Engineer: The target is flagellar protein FliS from Lachnospiraceae: MSMVENQEKTMASNDRQDKLLMETCIKHLIQYAATIKISRGAQGDESIGRLRKIIGEMEAYWNLSDRKGRVEQFDKTLRRAVQTGRTNGVSEEQKIAAVNGLYRYASEMISAQGAEAADRIKEVQSVIRELADGWGMDKE

The starting nanobody, numbered sequentially, is: QLQLVESGGGLVQAGGSLRLSCTASGSTFIMGWFRQGPGKEREFVAVIMRDDSGAYYVDSVKGRFTISRDNAKNTLYLQMNSLKSEDTAVYYCAANRTVSGFLDYWGKGTRVTVSS

Analyst: All structures and binding changes here are a model's predictions for each mutant, not measurements.

Engineer: Would the binder substitution Phe29→Tyr tighten or loosen the grip on the target?

Analyst: Tighten it, the model predicts, so this mutant becomes the running best. Phenylalanine only grazes target Val99, whereas tyrosine settles against it. That closer fit may explain the gain, although binder Phe102 stops packing against target Tyr103.

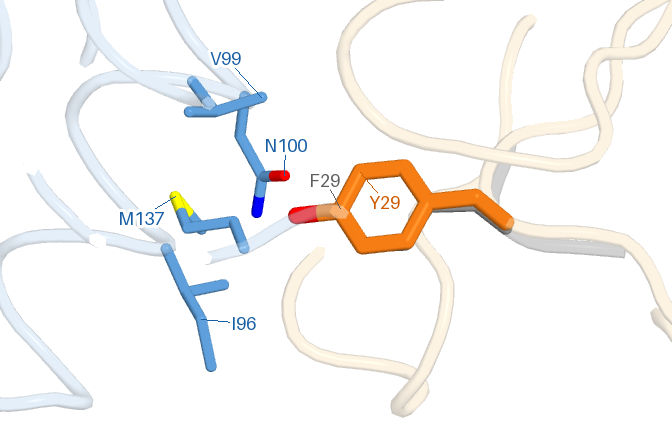
Phe29→Tyr near target Ile96, Val99, Asn100 and Met137, with the old side chain gray, the new orange and target residues blue. Each close-up shows one of several predicted models, with close polar atoms joined by dashes; a bond that most other predictions lack is treated as absent in the text.

Engineer: What's the effect of Ile30→Ala on binding?

Analyst: Neutral, as modelled, so isoleucine stays. Alanine still meets target Tyr103, and binder Tyr29, Met49 and Phe102 gather against that ring. Perhaps offsetting this, Phe102 loses its backbone hydrogen bond there and its contacts with target Ile121 and Gln125.

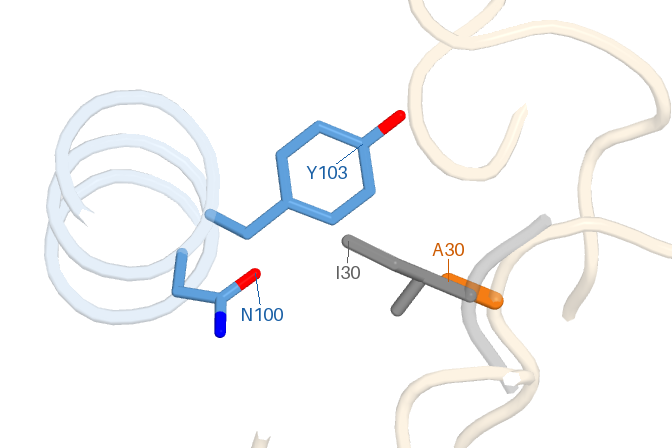
Ile30→Ala beside target Asn100 and Tyr103.

Engineer: What's the verdict on Tyr56→Lys?

Analyst: Unfavourable, with weaker predicted binding. Tyrosine lies against target Gln17, Leu21 and Arg104. Lysine forms a salt bridge with target Glu108 but brings a like charge near Arg104. The pose shifts and contacts with target Val99 and Gln113 are lost, suggesting the bridge cannot replace the ring.

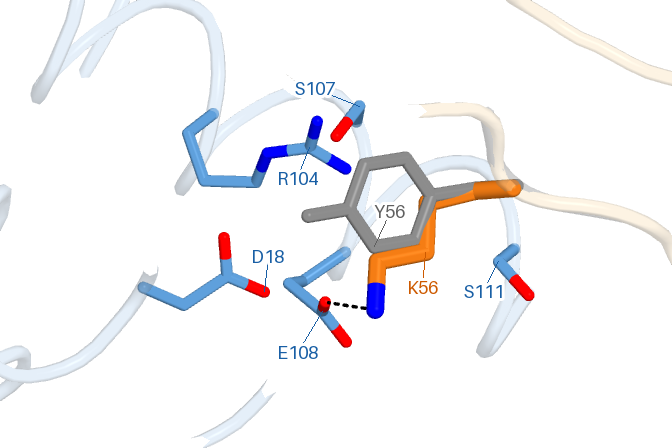
Tyr56→Lys near target Arg104, Ser107 and Glu108, with the old binder laid onto the new pose.

Engineer: Should Tyr56→Phe with Gly101→Ser be avoided?

Analyst: Yes, predicted binding drops sharply. Phenylalanine keeps target Leu21 and Arg104 and trades Gln17 for Asn100. Serine makes a backbone hydrogen bond to target Tyr103, which glycine only brushes, but binder Phe102 loses its own, and binder Lys62 loses a salt bridge to target Asp15. Neither substitution can be blamed alone.

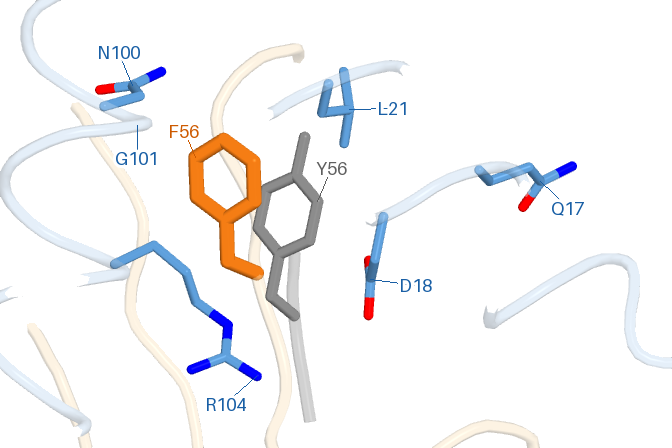
Tyr56→Phe among target Gln17, Leu21, Asn100 and Arg104.

Engineer: Would Tyr29→Arg tighten or loosen the grip?

Analyst: Neither, the prediction suggests, so tyrosine stays. Arginine gives up target Val99 and finds no stable partner, while binder Phe102 gains packing on target Tyr103 but loses other contacts. These changes don't explain why the mutant holds level.

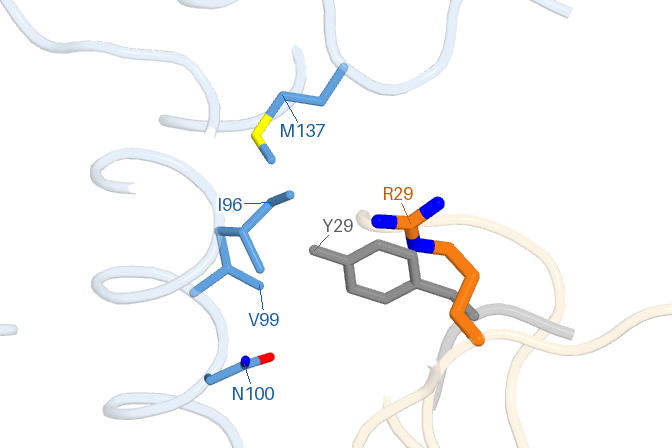
Tyr29→Arg near target Ile96, Val99 and Met137.

Engineer: What's the effect of Leu103→Ser?

Analyst: Negative, with a large predicted loss. Binder Leu103 rests against target Tyr103, and with serine the model cannot place the binder reliably. A small polar side chain probably cannot supply the nonpolar surface that ring needs.

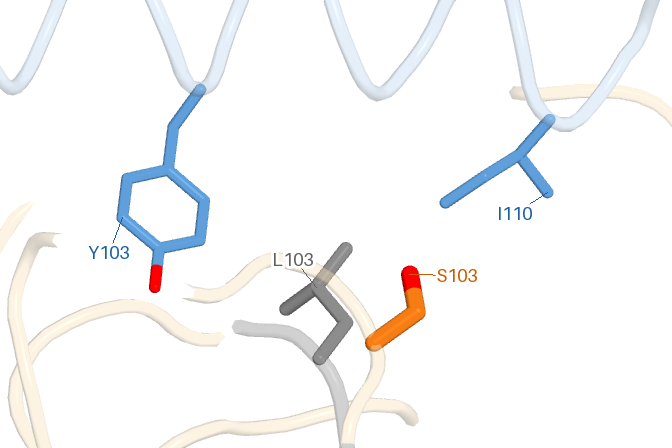
Leu103→Ser laid onto the earlier pose, near target Tyr103 and Ile110.

Engineer: And the verdict on Leu103→Gln?

Analyst: Unfavourable, with far weaker binding expected. Again no dependable pose emerges. Glutamine is closer to leucine in size, so bulk alone seems insufficient beside target Tyr103.

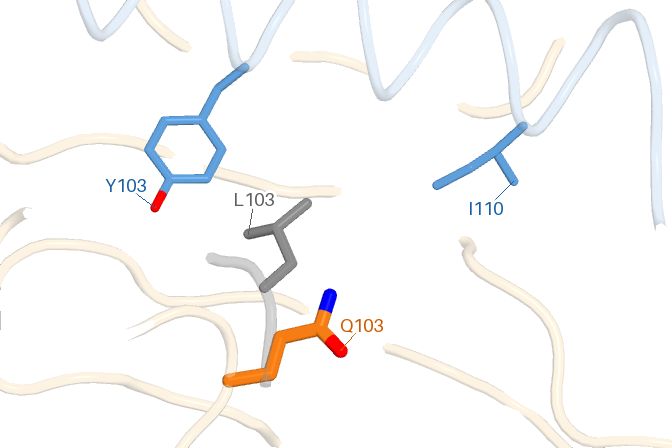
Leu103→Gln near target Tyr103 and Ile110.

Engineer: Should Ser53→Met be avoided?

Analyst: Yes, modelled binding drops. Serine hydrogen-bonds to target Asn100, while methionine simply leans on Asn100 and target Ala97. The polar bond appears to be worth more than the added surface.

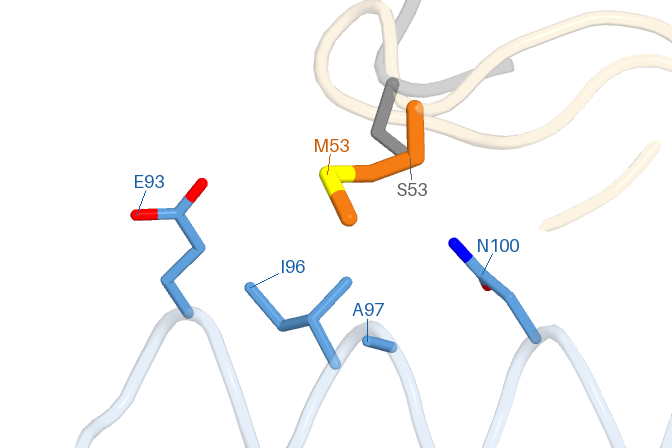
Ser53→Met near target Ile96, Ala97 and Asn100.

Engineer: Would Leu103→Asp tighten or loosen the grip?

Analyst: Loosen it greatly, by prediction, leaving the pose uncertain. Burying a charge where leucine meets target Tyr103 would be costly. All three polar replacements point to a need for hydrophobic packing here.

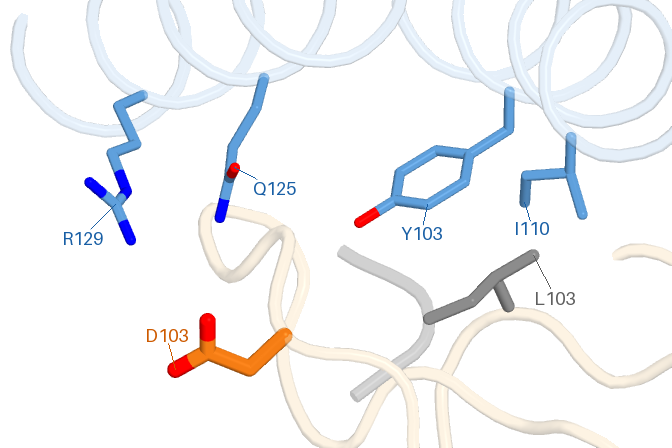
Leu103→Asp laid onto the earlier pose, near target Tyr103, Ile110, Gln125 and Arg129.

Engineer: What's the effect of Ala55→Arg?

Analyst: Neutral in the model, so alanine stays. Its backbone hydrogen bond to target Gln17 gives way to a glancing touch, and binder Tyr29 slips off target Val99. This position appears to contribute little.

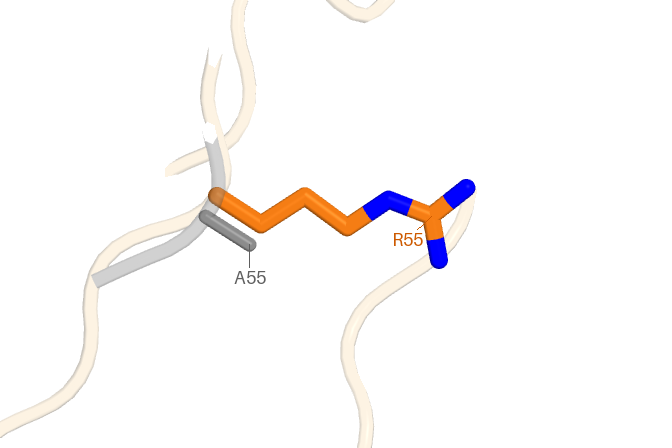
Ala55→Arg, with no target residue close enough to draw.

Engineer: What's the verdict on Ile30→Ala with Gly54→Ser?

Analyst: Favourable: predicted binding improves, and both enter the running best. Ala30 keeps target Tyr103, binder Tyr29 and Met49 join it there, and binder Asp51 reaches target Ile96, though binder Tyr56 and Phe102 shed some contacts. Since Ile30→Ala alone is neutral, serine seems to make the difference, at least alongside alanine. It only brushes target Asn100, where glycine has no lasting contact, so its effect may come through loop shape.

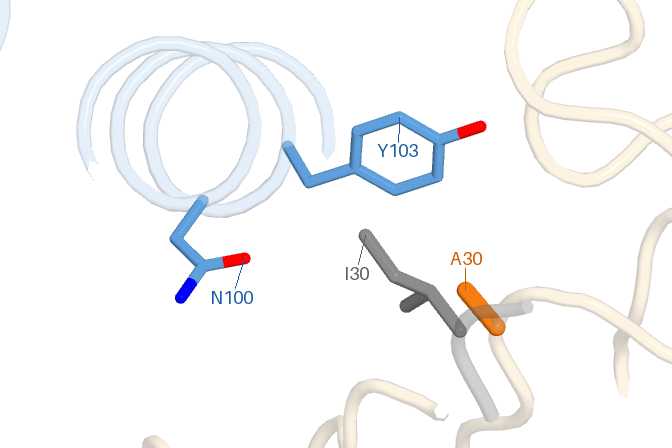
Ile30→Ala beside target Asn100 and Tyr103.

Engineer: Should Met49→Leu be avoided?

Analyst: Yes, computed binding falls steeply. Both side chains touch target Asn100 and Tyr103, but binder Tyr56 loses its hydrogen bond to Asn100, and binder Phe34 and Asp51 lose target Ser107 and Ile96, respectively. Branched leucine may unsettle neighbours that flexible methionine accommodates.

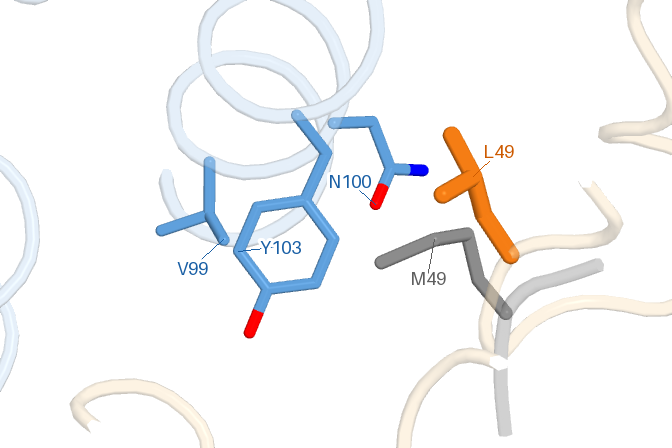
Met49→Leu beside target Val99, Asn100 and Tyr103.

Engineer: Would Asn96→Ala with Phe102→Tyr tighten or loosen the grip?

Analyst: Loosen it, in the model. Tyrosine keeps phenylalanine's packing and adds hydrogen bonds to target Ser107, but alanine cannot make asparagine's bond to target Tyr103. Binder Tyr56 also loses its bond to target Asn100, and binder Trp106 leaves target Ile110. The losses apparently outweigh the gains, though either substitution could be responsible.

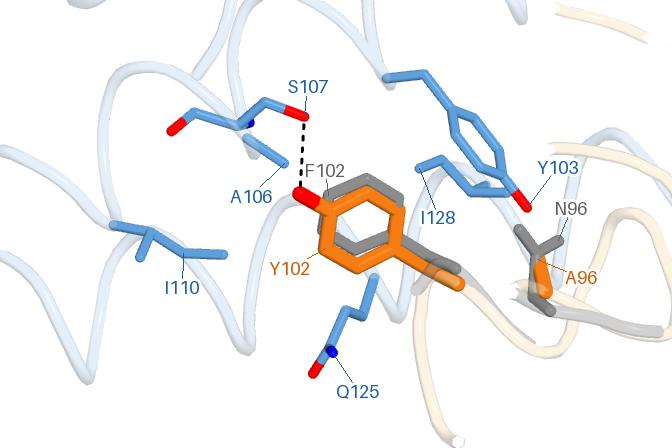
Asn96→Ala and Phe102→Tyr among target Tyr103, Ser107, Ile110 and Ile128.

Engineer: What's the effect of Tyr29→Thr with Val99→Leu?

Analyst: Negative, and heavily so in the prediction, with no trustworthy pose. In the running best, Tyr29 covers target Val99 and Tyr103. The binder's own Val99 nestles among target Val99, Ala132 and Met137, with backbone hydrogen bonds to target Tyr103 and Asp138. Losing the ring, crowding that niche, or both could be the cause.

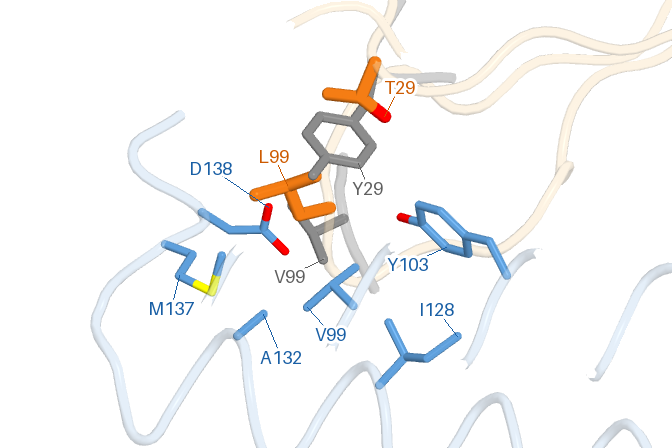
Tyr29→Thr and Val99→Leu near target Val99, Tyr103, Ala132 and Met137.

Engineer: What's the verdict on Gly101→Asn?

Analyst: Favourable: modelled binding improves, making this the running best. Glycine has no regular partner, asparagine merely skims target Arg129, and binder Asn96 loses its packing against target Tyr103. The contacts don't explain the gain, though replacing glycine might steady the loop.

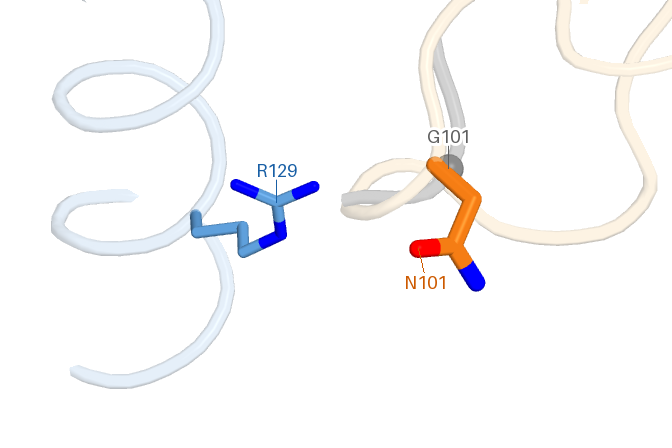
Gly101→Asn beside target Arg129.

Engineer: Should Asp51→Lys with Ser100→Pro be avoided?

Analyst: Yes, expected binding drops a long way. Lysine keeps aspartate's contact with target Ile96. Proline keeps target Arg129 and adds Ala132 but, lacking a hydroxyl and a backbone NH, forfeits serine's hydrogen bonds to target Asp138. Binder Val99 loses its bond there too. That is a plausible cause, but the charge reversal may also contribute.

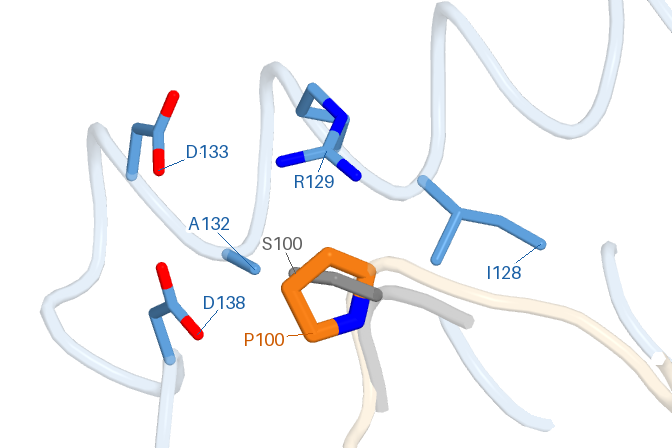
Ser100→Pro near target Arg129, Ala132 and Asp138.

Engineer: Would Arg50→Ser tighten or loosen the grip?

Analyst: Likely neither, as computed, so arginine stays. Neither residue engages the target consistently, and losing the neighbouring contacts of binder Asp51 and Asp52 with target Ile96 and Asn100 seems tolerable.

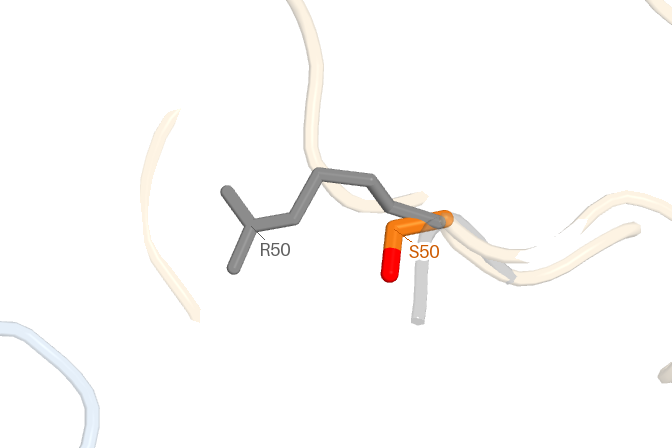
Arg50→Ser, with no target residue near enough to show.

Engineer: Which mutant is best overall?

Analyst: The one carrying Phe29→Tyr, Ile30→Ala, Gly54→Ser and Gly101→Asn. It has a confidently modelled interface and far better predicted binding than the start: QLQLVESGGGLVQAGGSLRLSCTASGSTYAMGWFRQGPGKEREFVAVIMRDDSSAYYVDSVKGRFTISRDNAKNTLYLQMNSLKSEDTAVYYCAANRTVSNFLDYWGKGTRVTVSS

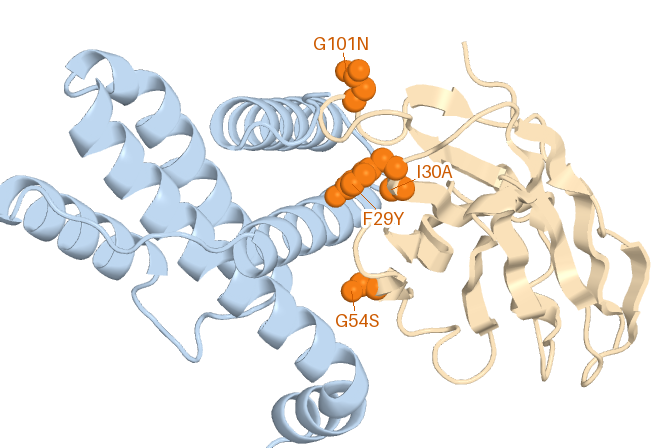
The whole final complex, with the target pale blue, the binder pale orange and side chains that differ from the start as orange spheres.

Engineer: So what does this target want from a binder?

Analyst: The predictions favour surrounding target Tyr103 with mostly nonpolar side chains: binder Tyr29, Ala30, Met49 and Phe102, with Asn96 supplying a hydrogen bond. They also favour keeping binder Leu103, although its direct contact no longer shows in the final pose. Binder Phe34, Phe44 and Trp106 extend the aromatic cover around target Ser107 and Ile110, and Tyr56 lays its ring against target Leu21 and Arg104.

The preferred polar contacts run from binder Val99's backbone and Ser100 to target Asp138, from binder Tyr56 to target Asn100, and from binder Lys62 to target Asp18. Serines at binder positions 53 and 54 and asparagine at 101 suit the loops, while 50 and 55 each tolerate the replacement tried.

The predictions argue against polar residues at binder position 103, lysine at 56, leucine at 49 and methionine at 53. Other warnings apply only to pairs: Tyr56→Phe with Gly101→Ser, Asn96→Ala with Phe102→Tyr, Tyr29→Thr with Val99→Leu, and Asp51→Lys with Ser100→Pro.